Researcher: The target is an SRPBCC domain-containing protein from Alkalicoccus, possibly just one domain of it: MSESLRRNNTKSREEGRNLIIERTFNVSKDMLFQIYSSSAHLEQWWGPRGWETTNYKFDFRPEGVWHYCMRCADESQGEFYGQEAWGKGIFKEIVENEKIVYTDMFSDKEGNMDDRFPSVLVTIMFKEADAGSVLHVYSEFPTKEDMQKLKDMGMVEGFTSQLDRLEEYLDEIS

The starting minibinder is: MSKFEELERVIRQAMKLASDGAMKQFLKVLARVVFRLIEKKGIDEEEALEELKKYFPGFYEELVELFEEVKKKKKQ

In silico complex, binder last:
Amino acid sequence: MSESLRRNNTKSREEGRNLIIERTFNVSKDMLFQIYSSSAHLEQWWGPRGWETTNYKFDFRPEGVWHYCMRCADESQGEFYGQEAWGKGIFKEIVENEKIVYTDMFSDKEGNMDDRFPSVLVTIMFKEADAGSVLHVYSEFPTKEDMQKLKDMGMVEGFTSQLDRLEEYLDEIS
Amino acid sequence: MSKFEELERVIRQAMKLASDGAMKQFLKVLARVVFRLIEKKGIDEEEALEELKKYFPGFYEELVELFEEVKKKKKQ
């Protein structure tokens, strides 16, 4: 199956230790913020295509914990079907309708952190645009090398795919 | 499809699962899937690990550690 390419709607660049993703959406910035700040909404689009997200903790406040599982529900993904990937984040700053900052950390099912893997500080900015909004995502890595390793593994492509999923979800609920 | 081609397909699928916050979580999934393929398809462990190194050189050491954790848990 050939997926429609969405990369021309998503732009990426680097500034030092930051990977910056920018993408325009056909909804207001307030609506986009609401989608990011609601556990129920987030569960509908977060993660790779074919994977379903369940938020076990979603304490949307500074120092609040976000602990979630992505489980592959798509049989066509073969050996990945039924696999689980666990993530944990700590919210750092929230400015309603403008900004969300959180630290993304590698964790296990029990929520234990694993310091072998780099943590990423993510800043999401919600901006108005002529016909909707622009999402700016800053991902700050411990080193430029850490960023490059993840880019080499396809991080930008994966991020783009996730944002395509968000766009599809927004279309469904409009 | 050869056993080696199937391993390559799994690795490519793992790369497609990449996302900002989720990329490193999928390394553990990859380790589990590779271990399963080794068991089910008779793939040589050294060859599988060498293939992983080609695609994930920056995370090879971490992948080996994760793979050993999967092996240890299975034997217990």
């Amino acid at each position: 199956m050939s997926e429609s390419l969405r990369r021309n709607n998503t732009k990426s660049r680097e500034e030092g230790r930051n990977l910056i993703i920018e993408r325009t959406f056909n909804v207001s910035k307030d609506m986009l913020f609401q989608i990011y700040s609601s556990s129920a909404h987030l569960e509908q689009w977060w993660g790779p295509r074919g994977w379903e997200t369940t938020n076990y903790k979603f304490d949307f406040r500074p120092e609040g914990v976000w602990h979630y599982c992505m489980r592959c529900a798509d049989e066509s993904q073969g050996e990945f079907y039924g696999q689980e990937a666990w993530g944990k984040g700590i919210f750092k700053e929230i400015v309603e309708n403008e900004k969300i900052v959180y630290t993304d950390m590698f964790s296990d099912k029990e929520g234990n952190m694993d310091d072998r893997f780099p943590s990423v500080l993510v800043t999401i900015m919600f901006k108005e645009a002529d016909a909707g909004s622009v999402l700016h995502v800053y991902s700050e890595f411990p080193t430029k090398e850490d960023m490059q390793k993840l880019k080499d593994m396809g991080m930008v492509e994966g991020f783009t795919s996730q944002l395509d999923r968000l766009e599809e979800y927004l279309d469904e609920i409009s | 499809m050869s056993k080696f081609e199937e391993l390559e397909r799994v690795i490519r699928q793992a790369m497609k699962l990449a996302s900002d916050g989720a990329m490193k979580q999928f390394l553990k999934v990859l380790a589990r899937v590779v271990f399963r393929l080794i068991e089910k398809k008779g793939i040589d462990e050294e060859e599988a690990l060498e293939e992983l190194k080609k695609y994930f050189p920056g995370f090879y050491e971490e992948l080996v550690e994760l793979f050993e954790e999967v092996k240890k848990k299975k034997k217990q």

Modeller: Every structure and effect discussed here is predicted, with no input from binding measurements.

Researcher: Binder Val29, in helix 2, rests against target Phe80, Gln83 and Ala85, while binder Glu65, in helix 4, forms a salt bridge with target Arg116. Do V29R and E65D together hurt or help predicted binding?

Modeller: They hurt badly, and the variant has no reliable pose. A long, charged arginine may not fit valine's niche, and the shorter aspartate may struggle to reach Arg116, but their effects cannot be separated.

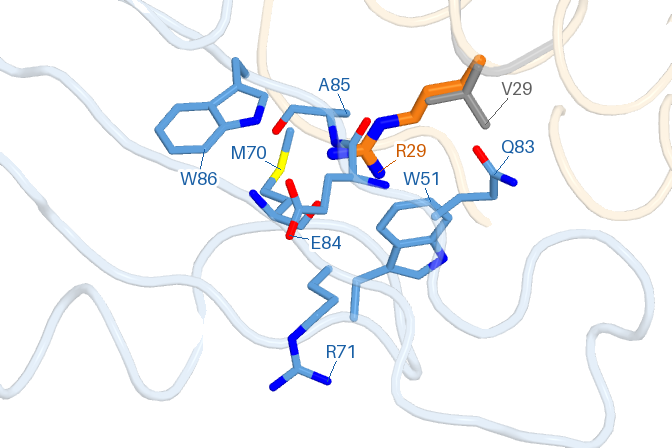
V29R overlaid on the earlier pose near target Phe80's neighbours Gln83 and Ala85, with the old side chain gray, the new orange and target residues blue. Only one of the repeated predictions is pictured each time, with dashes for its possible hydrogen bonds; a bond that most other predictions lack is treated as absent in the text.

Researcher: Binder Ala14, in helix 1, sits against target Phe80. Does A14G push predicted affinity up or down?

Modeller: Neither direction, it seems, so the incumbent stays. Glycine only grazes Phe80, which suggests that alanine's methyl group contributes little.

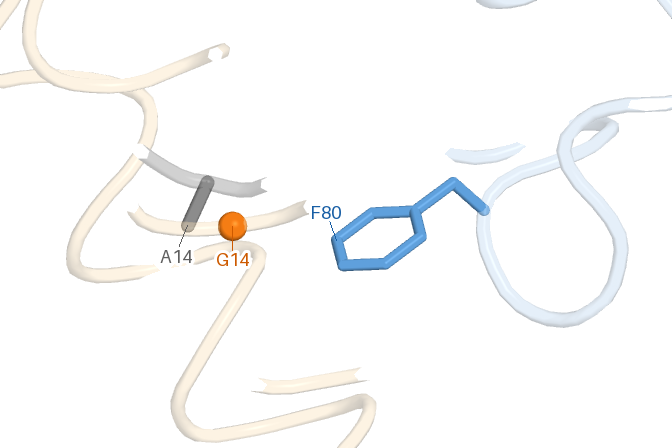
A14G beside target Phe80.

Researcher: Binder Leu37, in helix 2, touches target Glu79, and the backbone of binder loop residue Gly58 hydrogen-bonds to target Lys149. Is L37K with G58D likely to harm binding?

Modeller: Yes, it is predicted to be very harmful. Lys37 gains a salt bridge to Glu79, but binder Arg36 loses its own. Asp58 touches Lys149 without the backbone hydrogen bond. The lysine may merely displace an existing partner while aspartate disturbs the loop.

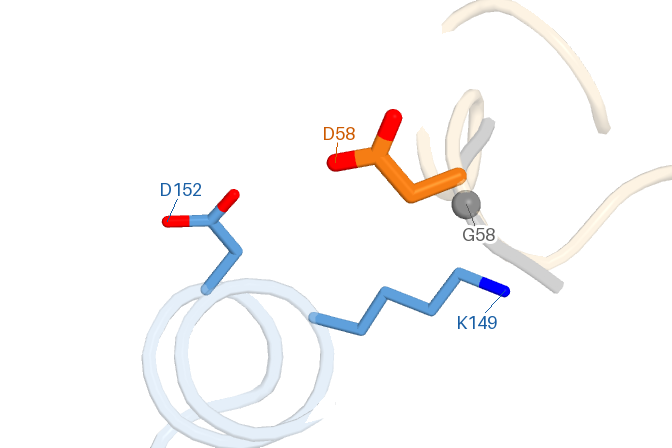
G58D near target Lys149 and Asp152.

Researcher: In helix 1, binder Leu17 lies against target Pro48, Trp51 and Phe80, and binder Ser19 brushes target Met155, Gly158, Phe159 and Gln162. What is the expected effect of L17I with S19K?

Modeller: They are expected to enhance binding, and this variant becomes the incumbent. Ile17 keeps leucine's partners and adds target Gln77, while Lys19 makes a backbone-to-backbone hydrogen bond with Gly158. Helix 1 may sit better as a result, through either substitution or both.

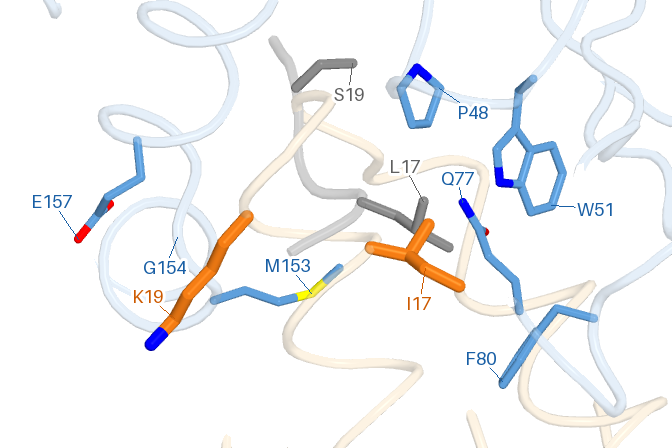
L17I and S19K with target Pro48, Trp51, Gln77, Phe80 and Glu157.

Researcher: Binder loop residue Lys24 touches target Phe106 and hydrogen-bonds to the backbone of target Asp104. Binder Arg32, in helix 2, hydrogen-bonds to target Gln83 and the Glu84 backbone. With K24R and R32I, is binding more or less avid than the incumbent's?

Modeller: Less avid, by prediction. Arg24 adds a salt bridge to Asp104 and a hydrogen bond to the target's Pro118 backbone, but Ile32 hardly reaches Gln83. Isoleucine cannot replace arginine's hydrogen bonds, which may outweigh those gains.

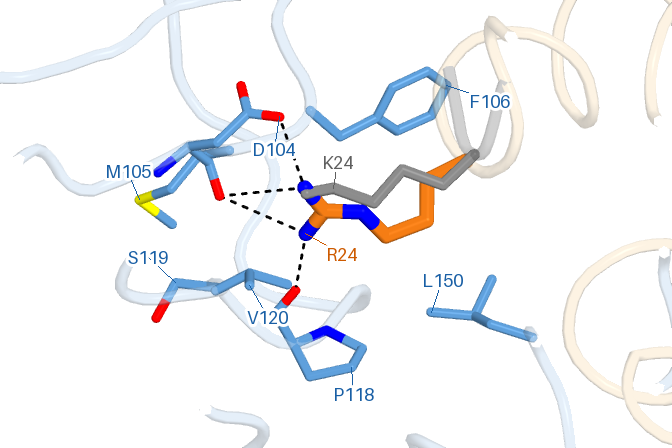
K24R among target Asp104, Phe106, Pro118 and Leu150.

Researcher: Binder Ala14 still sits against target Phe80. Does A14D hurt or help?

Modeller: It hurts predicted binding severely, leaving no trustworthy pose. Since glycine is tolerated, the likely trouble is forcing a larger, charged group against an aromatic ring, away from water.

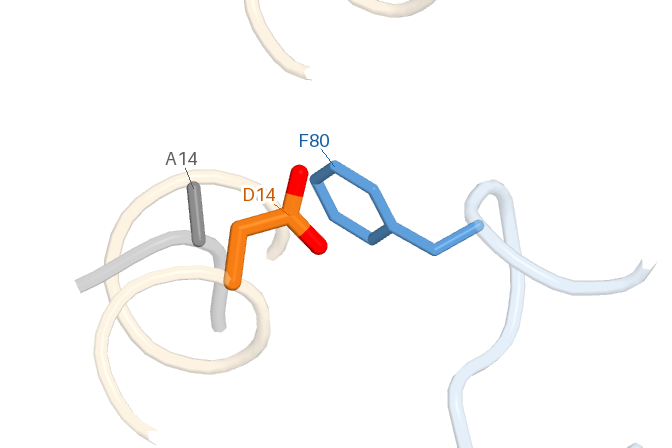
A14D overlaid on the earlier pose beside target Phe80.

Researcher: In helix 1, binder Arg9 now forms a salt bridge with target Glu79, and binder Lys19 has its backbone bond to target Gly158. Do R9M and K19Q move affinity up or down?

Modeller: Down, in the prediction. Met9 finds no lasting partner, Gln19 only skims Gly158 and Ser161, and binder Asp20 loses its backbone bond to target Ser161. Helix 1 seems less well secured, though either substitution could be responsible.

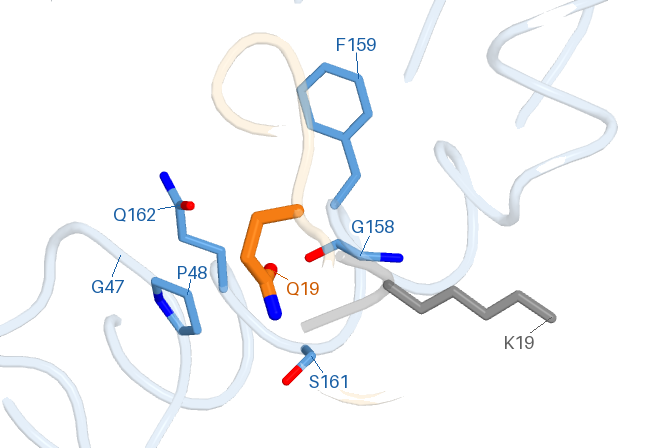
K19Q near target Gly158 and Ser161, with the old binder overlaid on the new pose.

Researcher: Binder Leu27, in helix 2, contacts target Phe106 and Phe117. Is L27V likely to be harmful?

Modeller: No, it is predicted to be neutral and is not carried forward. Val27 keeps Phe117 and trades Phe106 for target Met153, so a smaller hydrophobic side chain apparently suffices.

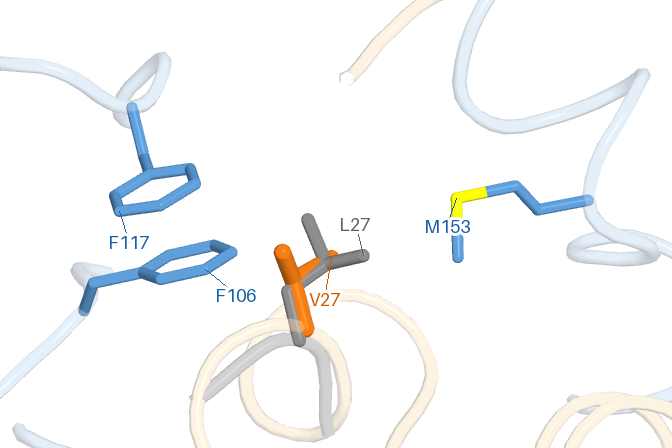
L27V with target Phe106, Phe117 and Met153.

Researcher: Binder Lys28, in helix 2, touches target Phe106 and pairs with target Asp114. Binder Glu62, in helix 4, touches target Phe117 and pairs with target Lys149. What should I expect from K28A with E62F?

Modeller: They are expected to diminish binding greatly, and no dependable pose emerges. Neither new residue can form a salt bridge, and phenylalanine may crowd Phe117, but without a pose that is conjecture.

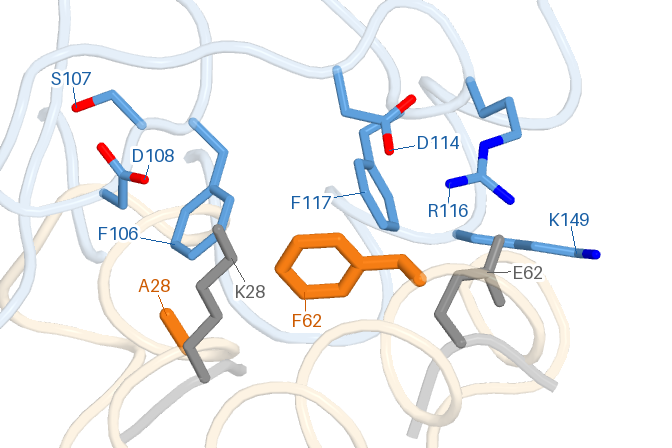
E62F and K28A with target Phe106, Asp114, Phe117 and Lys149.

Researcher: Does K28I alone, at that same binder lysine by target Phe106 and Asp114, bind more or less avidly?

Modeller: About equally avidly, as modelled, so the incumbent stands. Ile28 makes no consistent target contact, so the Asp114 salt bridge looks dispensable. That shifts suspicion in the previous variant toward E62F, without proving it.

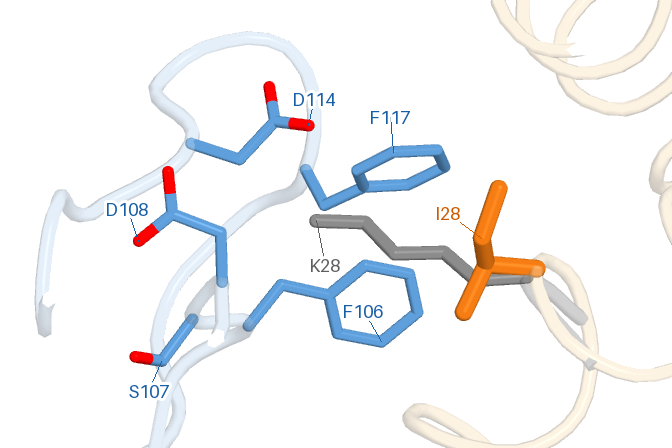
K28I near target Phe106 and Asp114.

Researcher: Binder Asp20, in helix 1, hydrogen-bonds to target Ser161 and the Arg49 backbone, while binder Leu27 contacts target Phe106 and Phe117. Do D20A and L27T hurt or help?

Modeller: They hurt predicted binding. Ala20 touches target Pro48 and keeps only its backbone bond to Ser161, while Thr27 retains just Phe117. As similarly sized valine is tolerated, threonine's hydroxyl may suit this greasy patch poorly, although D20A could contribute.

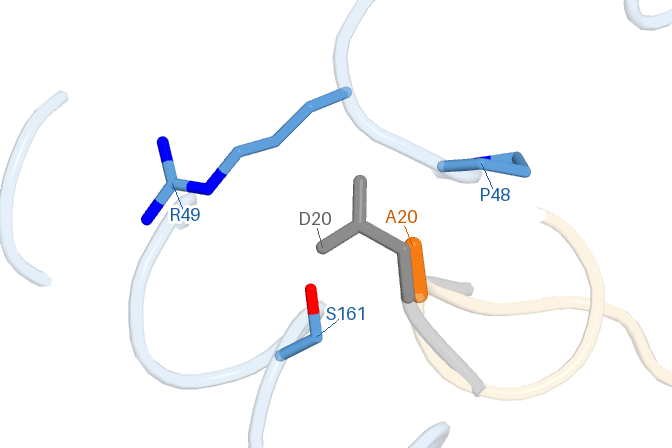
D20A with target Pro48, Arg49 and Ser161.

Researcher: Binder Phe26, in helix 2, lies against target Trp51 and Phe80, and binder Glu65 pairs with target Arg116. Do F26Y and E65R send affinity up or down?

Modeller: Far down, the prediction says. Tyr26 keeps Trp51 but exchanges Phe80 for target Pro48, and Arg65 has no stable contact. Repulsion from Arg116 and a hydroxyl on a nonpolar surface are both plausible causes.

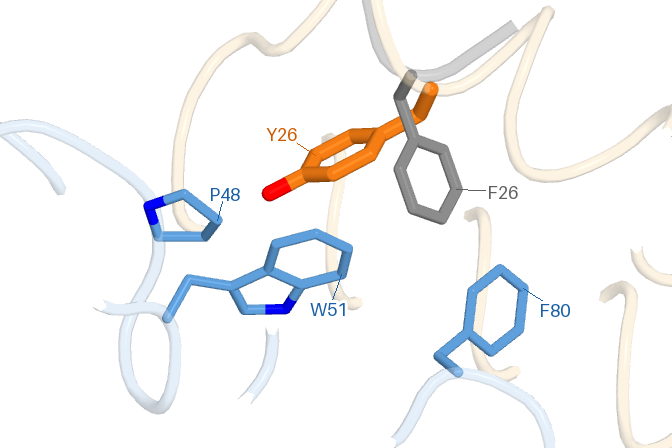
F26Y with target Pro48, Trp51 and Phe80.

Researcher: Binder Asp20 still hydrogen-bonds to target Arg49 and Ser161, and binder Lys24 contacts target Asp104 and Phe106. Is D20S with K24P likely to be harmful?

Modeller: No, it is predicted to be beneficial, and this is the new incumbent. Ser20 and binder Ala22 settle against target Pro48, and Pro24 meets target Phe117. The old hydrogen bonds at both positions disappear, so they seem inessential. Proline may stiffen the loop while offering a nonpolar face, but its share is not isolated.

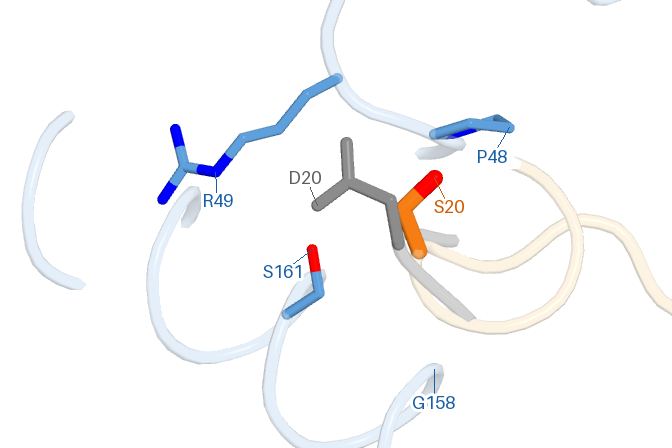
D20S with target Pro48, Arg49 and Ser161.

Researcher: Binder Glu65 keeps its salt bridge to target Arg116. What is the expected effect of E65Q?

Modeller: It is expected to have essentially no effect, so Glu65 stays. Gln65 still lies against Arg116 and hydrogen-bonds to it, suggesting that a neutral polar partner of the same length is enough.

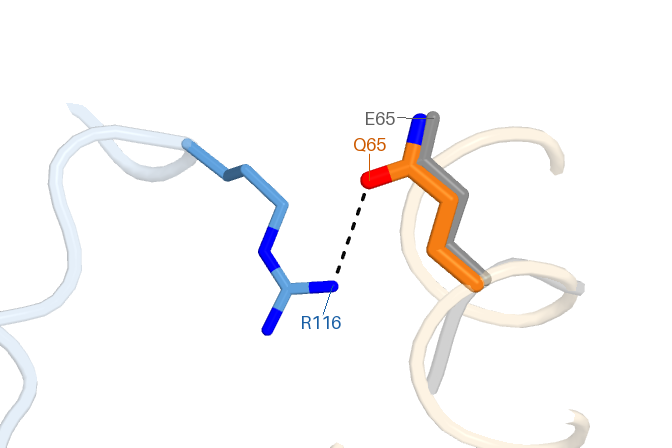
E65Q beside target Arg116.

Researcher: Binder Val29 now contacts target Trp51, Phe80, Gln83 and Ala85. Does V29P bind more or less avidly than the incumbent?

Modeller: More avidly, by prediction, and it takes over as incumbent. Pro29 keeps those partners and adds target Glu84. Binder Pro24 also gains target Phe106 and Leu150, and binder Leu30 reaches Phe80. Proline often disrupts helices, but here its compact ring may fit the niche and adjust how the start of helix 2 sits.

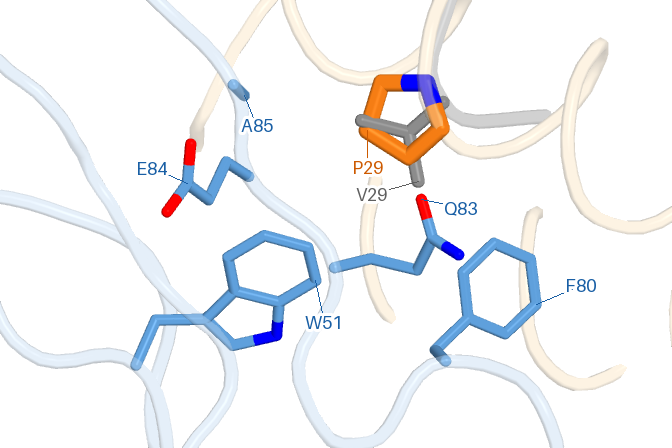
V29P among target Trp51, Phe80, Gln83, Glu84 and Ala85.

Researcher: Binder Ala14 touches target Phe80, and binder Phe26 now rests on target Met153. Do A14Q and F26Y hurt or help?

Modeller: They hurt, according to the prediction. Gln14 still touches Phe80, while Tyr26 moves to target Pro48, Trp51, Met70 and Ala85. Binder Ala22 loses Pro48 and Met70, so tyrosine may be displacing it. Both Tyr26 variants fare worse, but neither changes that residue alone.

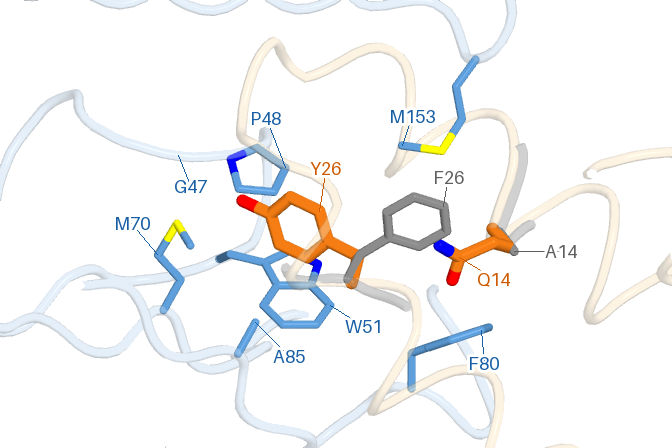
F26Y and A14Q with target Pro48, Trp51, Met70, Phe80, Ala85 and Met153.

Researcher: Binder loop residue Gly21 only lightly contacts target Pro48, Gly158 and Gln162. Does G21P push affinity up or down?

Modeller: Down, as computed. Pro21 presses against target Gly158 and Phe159, but binder Ile17 and Ser20 lose Pro48, and binder Lys19 loses target Glu157. The turn may need glycine's flexibility to position its neighbours.

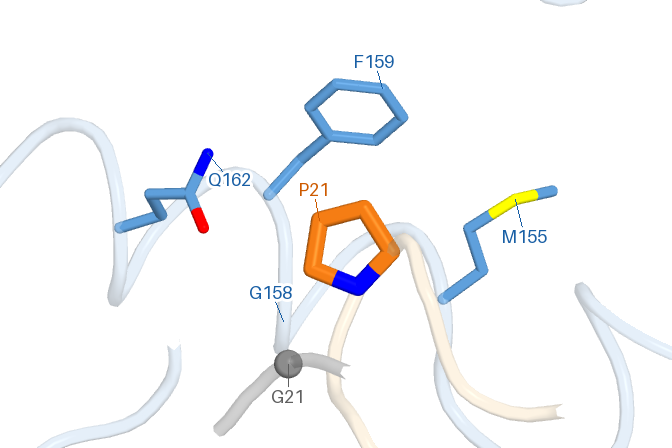
G21P near target Gly158 and Phe159, with the old binder overlaid on the new pose.

Researcher: Binder Pro24 contacts target Phe106, Phe117 and Leu150, and binder Gly58 has its backbone bond to target Lys149. Is P24V with G58S likely to be harmful?

Modeller: No, the pair is predicted to be neutral and is not kept. Val24 holds both phenylalanines, and Ser58 preserves the bond that aspartate lacked. Proline and glycine therefore seem replaceable here, unless opposing effects cancel.

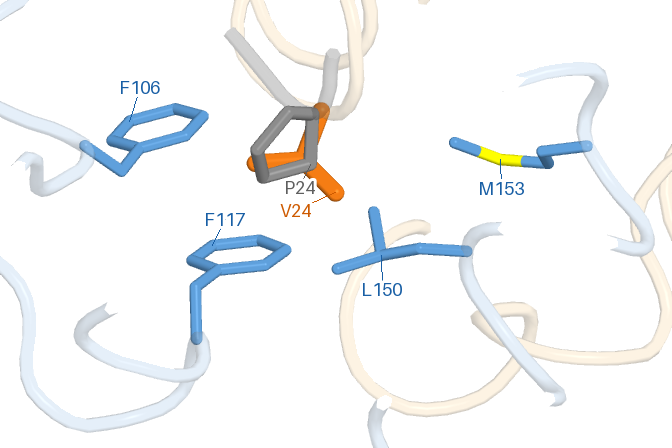
P24V with target Phe106, Phe117 and Leu150.

Researcher: Which design is best overall?

Modeller: The one carrying L17I, S19K, D20S, K24P and V29P. It is predicted to bind far better than the start, with a confidently modelled interface: MSKFEELERVIRQAMKIAKSGAMPQFLKPLARVVFRLIEKKGIDEEEALEELKKYFPGFYEELVELFEEVKKKKKQ

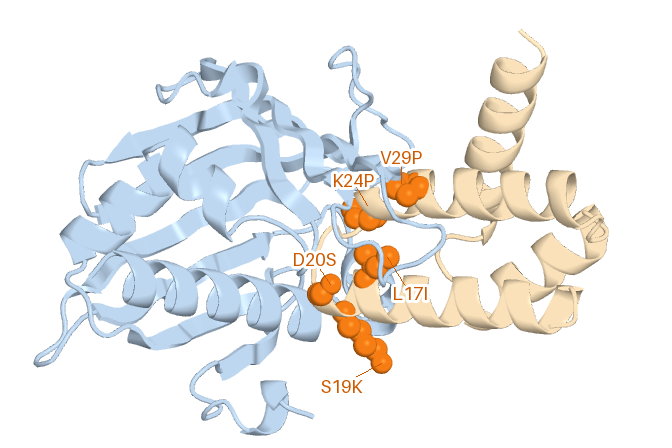
The final complex, with the target pale blue, the binder pale orange and side chains that differ from the start as orange spheres.

Researcher: What does this target want from a binder?

Modeller: The predictions favor compact nonpolar side chains on its hydrophobic patches. Around target Trp51 and Phe80, that means isoleucine at binder position 17, proline at 29 and something small at 14. Against target Phe106, Phe117 and Leu150, proline or valine serves at 24, with leucine or valine nearby at 27. Binder Met23, Phe26 and Phe59 cover target Met153.

On the polar side, they favor keeping the backbone bonds from binder 19 to target Gly158 and from binder 58 to target Lys149. Binder Arg32 pairs with target Gln83, binder Arg36 with target Glu79, and glutamate or glutamine at binder 65 with target Arg116.

They disfavor aspartate at binder 14 and proline at 21. Less certainly, because these come paired with other substitutions, they argue against tyrosine at 26, threonine at 27, arginine at 29 or 65, isoleucine at 32, aspartate at 58 and phenylalanine at 62. An extra salt bridge does not by itself secure better predicted binding.